The target, a XylS/AraC family transcriptional activator of the 4-hydroxyphenylacetate 3-monooxygenase operon from Enterobacteriaceae: MEQLPGREHTLTLLAQAVFTLLLRNAKLDDHAASGMRGELKLFQRFNMLIESHFHQHWTVPDYANELHITESRLTDICRRFANRPPKRLIFDRQLREAKRLLLFSDNAVNNIAWQLGFKDPAYFARFFNRLVGCSPSAYRAKKVPVT

The starting design, an 86-residue minibinder: GRDELLRLYREVAALLVAAVEPEHRADLEEMFQEQYEEAVRKGASKQEIYNGIEDMVYEVFGLYRVSEEDKARILALKEKARRVVQ

Structure prediction before any mutation:
């Protein structure tokens, strides 16, 4: 079911306002405030690392290690700032690139899988279908013709 | 045959959930339960059920730290499933 755009915008603004108030309350507790600011910076760095490494299939421990934090702390940060586990953020980036390659290149599906770091193209096809709802080939067939 | 593969699917899923750090378990359990229910609902073939087992193992070993002991147990069950499907 399609959600109304104005409702989603309003909910986003409310979430931002709540988050801002929570940060202010954390400032009154110096220990909690320092932790919150540090975790926001770590979340931003995590997203930058995903952008740099999603095609290398880094594990969640690999990302946590690069950030010099535990997997538990990384998971808490992702839940807090994105309401999702770390693996979902990694998957979303992989799928976004898969969709781009399917729509804007003529690369064979198996080559796209390898380019994205999947060692098994059959797994990639099932992964894509599970998360997108159709096969990579079917997704490509829907692309808008460009002269 | 098929019923044994469905039981093995649930056993492998349970071992995979137990093999990861606690903060990842609820997410994996939910995902695997949804996949299991889908396989049952659509009447998945033996090969499709085995593919699901293989995919669960591939995904968890590729995303999380799993001890060598847990890997050995999980791979033994996967091999048992492979023998059932062949």
């Amino acid at each position: 079911m399609e959600q109304l755009p104005g409702r989603e915008h309003t909910l986003t603004l409310l979430a931002q306002a709540v988050f801002t108030l929570l940060l202010r309350n954390a400032k009154l507790d110096d220990h909690a405030a320092s932790g919150m600011r540090g975790e926001l910076k770590l979340f931003q760095r995590f997203n930058m690392l995903i952008e740099s490494h999603f095609h290398q299939h880094w594990t969640v421990p690999d990302y946590a290690n690069e950030l010099h934090i535990t997997e538990s702390r990384l998971t808490d940060i992702c839940r807090r700032f994105a309401n999702r586990p770390p693996k979902r953020l990694i998957f979303d980036r992989q799928l976004r690139e898969a969709k781009r390659l399917l729509l804007f290149s003529d690369n064979a599906v198996n080559n796209i899988a390898w380019q994205l770091g999947f060692k098994d193209p059959a797994y990639f096809a099932r992964f894509f279908n599970r998360l997108v709802g159709c096969s990579p080939s079917a997704y490509r067939a829907k692309k808008v013709p460009v002269t | 045959g098929r019923d044994e593969l469905l039981r093995l699917y649930r056993e492998v899923a349970a071992l995979l959930v137990a093999a990861v750090e606690p903060e990842h378990r609820a997410d994996l359990e939910e995902m695997f339960q949804e996949q299991y229910e889908e396989a049952v609902r659509k009447g998945a073939s033996k090969q499709e059920i085995y593919n699901g087992i293989e995919d669960m193992v591939y995904e968890v070993f590729g995303l999380y730290r799993v001890s060598e002991e847990d890997k050995a147990r999980i791979l033994a069950l996967k091999e048992k499933a492979r023998r059932v499907v062949q």

The site is rich in charge. Binder helix 2 runs past the target's Glu71, Ser72, Pro85 and Lys87. Helix 3 meets the target's Lys87, Arg126 and Arg130 and the rings of Phe91 and Tyr123, then ends beside target Val60. Structures and outcomes alike come from computational prediction, with nothing measured in a laboratory. Each mutant is made from and compared with the best design so far, called the template.

The mutant E21T+E23D is predicted to bind more weakly than the starting template. Binder Glu21 has no steady target contact, while Glu23 lies against the target's like-charged Glu71 and hydrogen bonds to the backbone of Ser72. Aspartate keeps the charge with less reach, which may be the cost, but the mutant has no reliable placement and neither mutation is isolated.

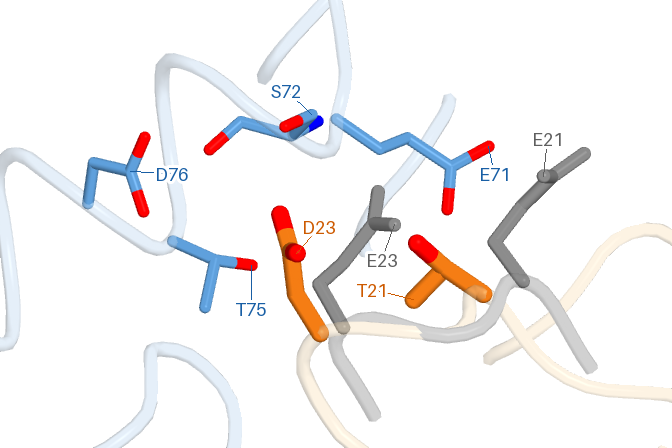
E21T+E23D laid onto the template's pose near target Glu71 and Ser72, with old side chains gray, new ones orange and target residues blue. Dashes in these pictures mark polar contacts in a single prediction; the discussion ignores those that don't recur across predictions.

D27L looks like a step backward in the prediction. In helix 2, binder Asp27 rests on target Pro85 and forms a salt bridge with Lys87. The mutant's position is uncertain, but leucine cannot pair with a charge, which probably explains the loss.

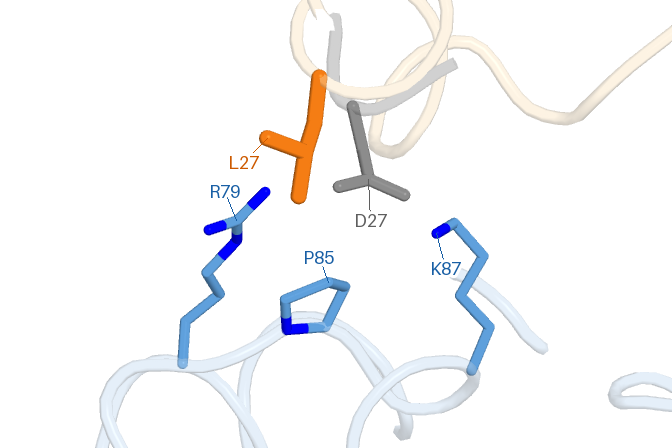
D27L laid onto the template's pose beside target Arg79, Pro85 and Lys87.

With L63N, the binder is expected to hold the target more loosely. Binder Leu63 ends helix 3, making a backbone-to-backbone hydrogen bond with target Val60 and nestling against Lys87 and Phe91. No dependable complex emerges; a polar amide is presumably a poor partner for the aromatic ring and the lysine's hydrocarbon stem.

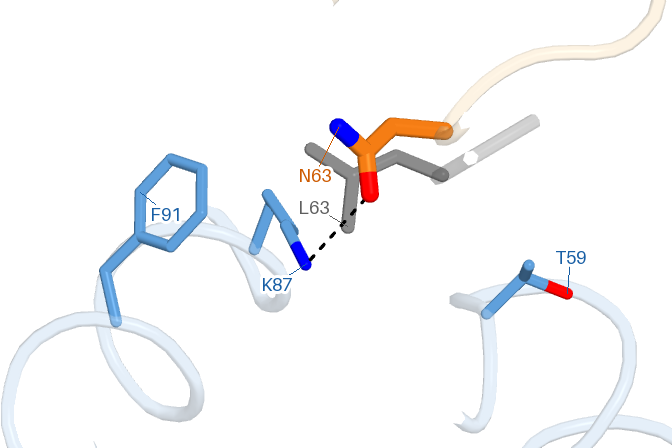
L63N with target Thr59, Lys87 and Phe91.

Y64W gives weaker computed binding than the template. Binder Tyr64, in the loop after helix 3, leans on target Val60. The larger indole may not fit there, although the mutant is too uncertainly placed to show this.

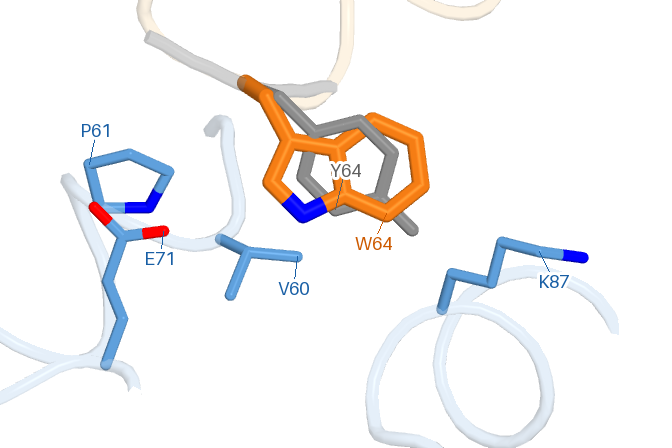
Y64W superimposed on the template's pose near target Val60 and Pro61.

E23V looks like a large improvement in the prediction and becomes the template. Binder Val23 sits against target Ser72 and Thr75, and no longer holds a negative charge beside Glu71. Relief of repulsion and a compact nonpolar fit appear to outweigh the loss of both the hydrogen bond to Ser72 and binder Arg65's salt bridge to Glu71.

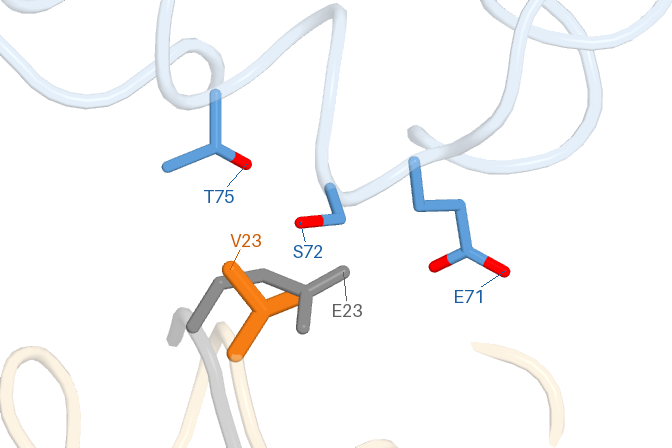
E23V with target Glu71, Ser72 and Thr75.

For N51F+G62N, predicted binding is far looser. In helix 3, binder Asn51 lies against target Arg126, while Gly62 only grazes target His57, Trp58 and Thr59. A bulky phenyl ring may sit badly at the arginine, but without a credible model of the complex, blame cannot be assigned to either mutation.

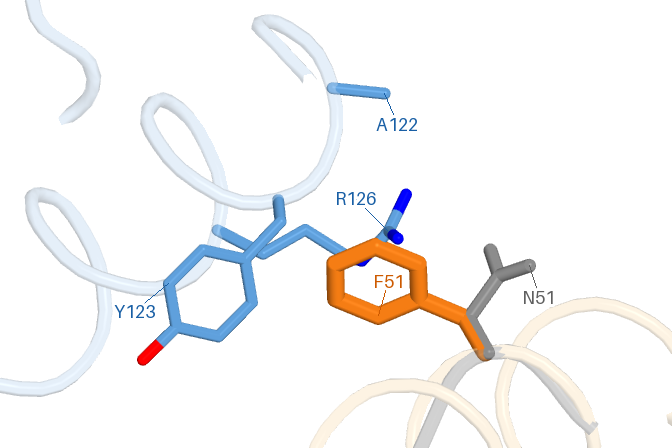
N51F laid onto the template's pose beside target Ala122, Tyr123 and Arg126.

The mutant N51E+R65W is computed to bind far more weakly than the template, and its placement is unresolved. Binder Arg65, a loop residue, now rests on target Pro61 and pairs with target Asp62, a salt bridge tryptophan cannot make. Glutamate at binder position 51 could in principle suit target Arg126, but its own effect cannot be separated.

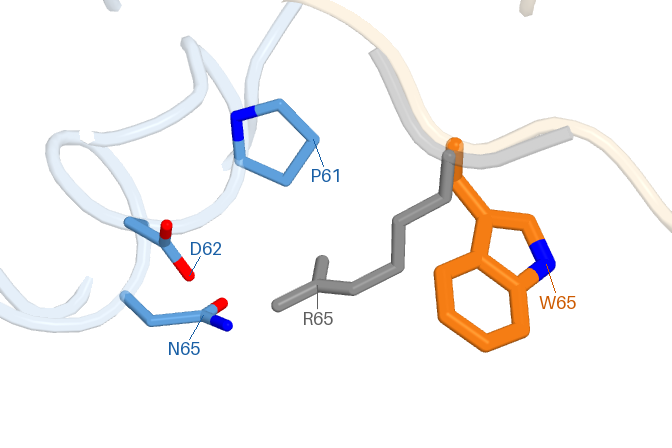
R65W superimposed on the template's pose near target Pro61, Asp62 and Asn65.

D70S looks like a wash in the prediction and is not kept. Binder position 70 lies in helix 4, where neither aspartate nor serine makes steady contact with the target.

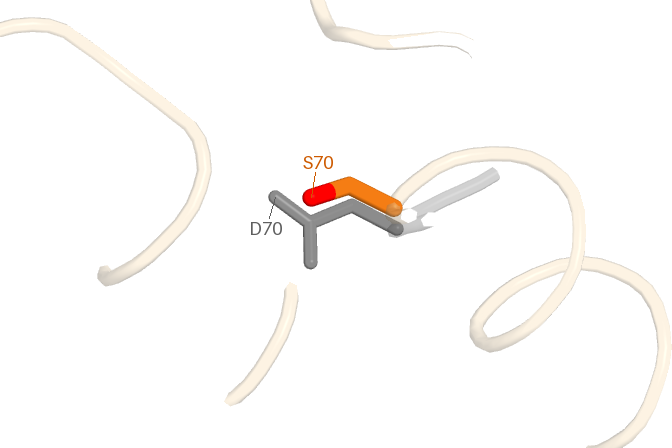
D70S, with no target residue near enough to draw.

With E59R, the expected hold on the target is far looser. Binder Glu59, in helix 3, touches and hydrogen bonds to target Tyr123 and forms a salt bridge with Arg130. The mutant finds no convincing position, plausibly because reversing the charge turns attraction into repulsion.

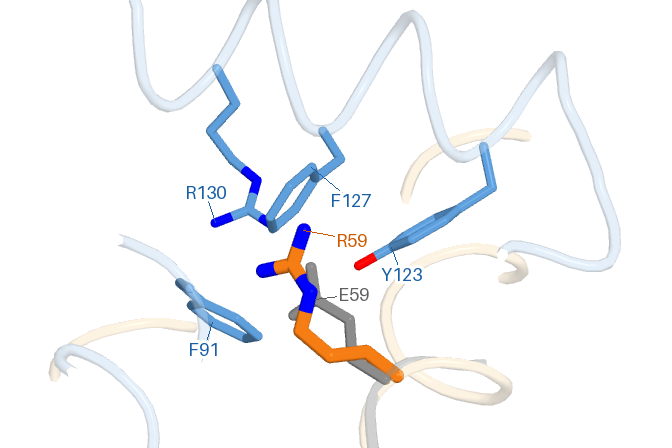
E59R laid onto the template's pose among target Phe91, Tyr123, Phe127 and Arg130.

N51D+G62N is predicted to bind more strongly than the template, and both mutations are carried forward. Binder Asp51 stays against target Arg126 and adds a salt bridge to it, while Asn62, like the glycine, merely brushes the target loop from His57 to Thr59. The new ion pair is a plausible cause, though neither mutation is tested alone. Since N51F+G62N differs only at position 51, aspartate is clearly preferred to phenylalanine there.

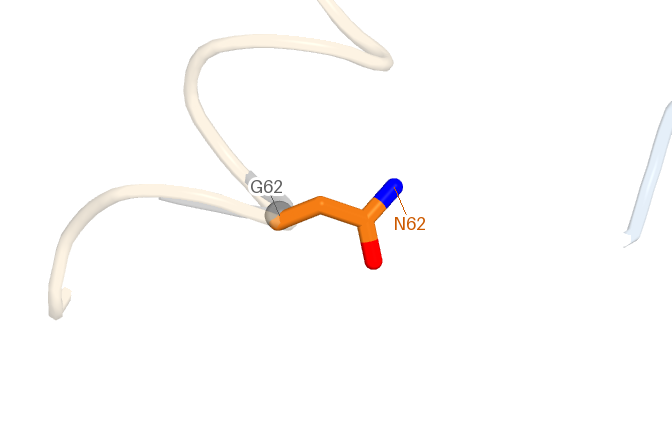
G62N, drawn without any target residue in range.

L63S looks like a step backward in the model. Binder Ser63 keeps the backbone bond to target Val60 and gains a hydrogen bond to Lys87, but gives up Phe91. Binder Asp27 also switches its salt bridge from target Lys87 to Arg79, and binder Met31 loses touch with Lys87. As with asparagine, a polar group seems a poor exchange for leucine's nonpolar fit.

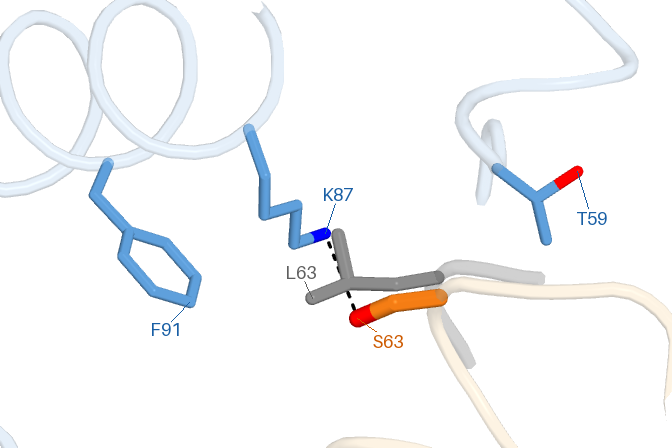
L63S with target Thr59, Lys87 and Phe91.

For L63H+Y64H, computed binding is far looser. The pair replaces the binder side chains that cover target Lys87, Phe91 and Val60, and no trustworthy arrangement results. The more polar imidazoles probably match this patch poorly, though their separate shares are unknown.

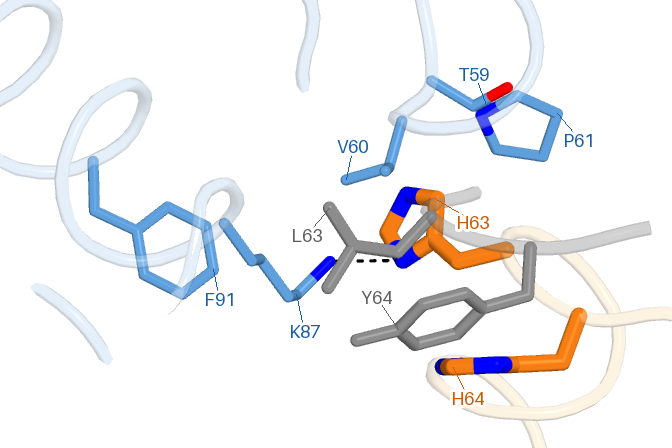
L63H+Y64H with target Val60, Pro61, Lys87 and Phe91.

D55Y is predicted to bind far more weakly than the template. Binder Asp55, in helix 3, lies against target Tyr123 and Arg126 and forms a salt bridge with the arginine. The mutant cannot be placed with confidence; lost charge and added bulk may both contribute.

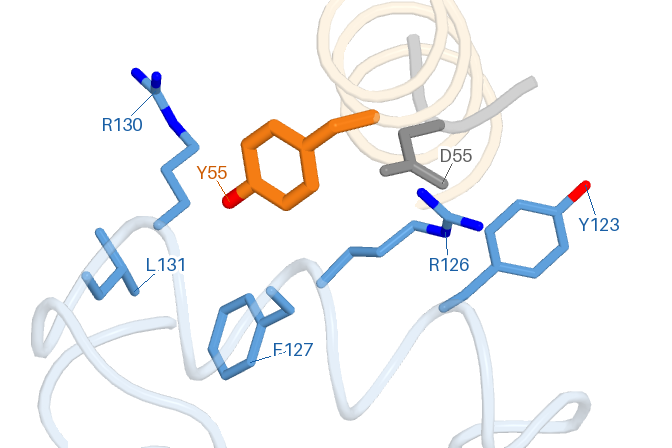
D55Y among target Tyr123, Arg126, Phe127 and Arg130.

M31D looks like a large improvement in the model and becomes the template. In helix 2, binder Met31 simply rests on target Lys87, whereas Asp31 forms a salt bridge with it. Binder Glu59 also gains a salt bridge to Lys87, while ceasing to lie against target Tyr123. The lysine's charged tip appears better served by carboxylates than by methionine.

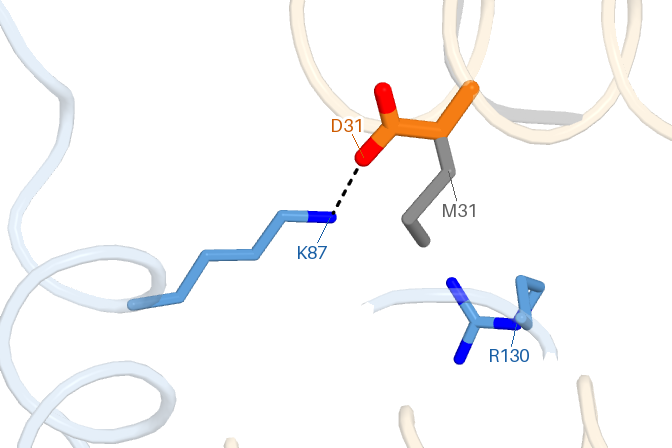
M31D with target Lys87 and Arg130.

With N62R+Y64I, the binder is expected to hold the target far more loosely. Binder Asn62 only skims the target, and Tyr64 rests on target Val60. Arginine adds bulk and positive charge near a largely basic site, and isoleucine removes the aromatic ring. Either could be responsible, and no clear binding geometry is available to decide.

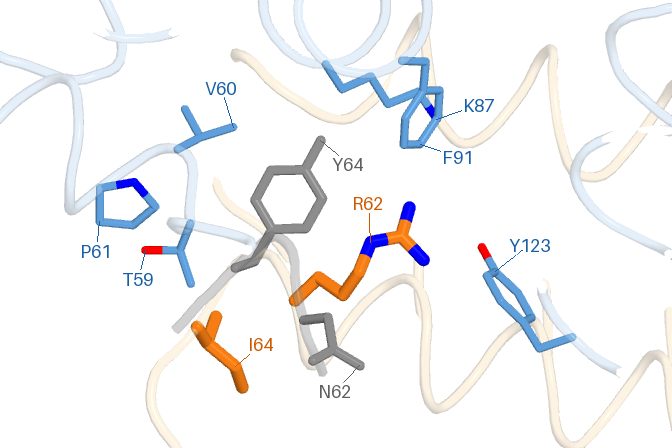
N62R+Y64I laid onto the template's pose near target Thr59, Val60, Lys87 and Phe91.

A39L looks neutral in the prediction, so the template stands. Binder position 39, in helix 2, has no lasting target contact as either alanine or leucine.

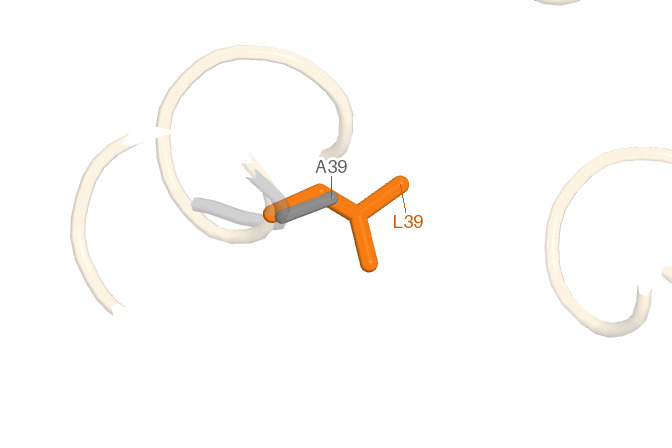
A39L, with no target residue close enough to show.

The best design carries E23V+M31D+N51D+G62N and is predicted to bind far more strongly than the start, with a confidently modelled interface: GRDELLRLYREVAALLVAAVEPVHRADLEEDFQEQYEEAVRKGASKQEIYDGIEDMVYEVFNLYRVSEEDKARILALKEKARRVVQ

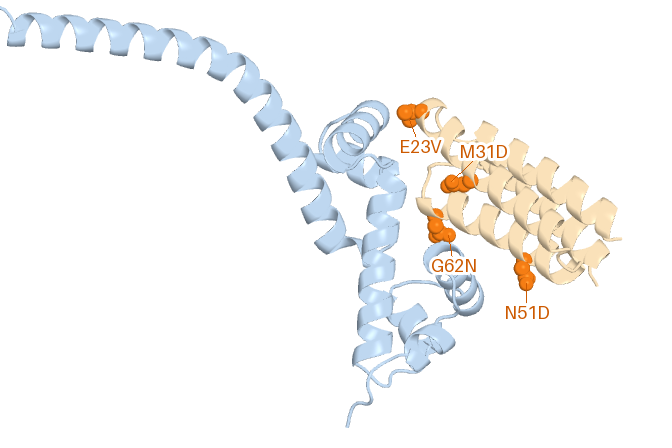
The final complex, with the target pale blue, the binder pale orange and the side chains that differ from the start as orange spheres.

Against this target, the predictions favor carboxylates facing the basic side chains. Binder Asp27 pairs with target Arg79, Asp31 with Lys87, Asp51 and Asp55 with Arg126, and Glu59 with both Lys87 and Arg130. The preference is local: beside the target's acidic Glu71, binder position 23 does much better with a small, nonpolar valine than with glutamate.

Around these ion pairs, the models favor binder Leu63 against target Lys87 and Phe91, and binder Tyr64 against target Val60. Binder His24, Gln35 and Tyr58 also meet the target, at Glu71, Arg130 and Tyr123 respectively, but no mutant tests them. Mutations away from the interface, at binder positions 39 and 70, make little difference. The predictions argue against leucine at 27, tyrosine at 55 or arginine at 59 in place of the binder's acids, against polar residues at 63, and against enlarging Tyr64 to tryptophan.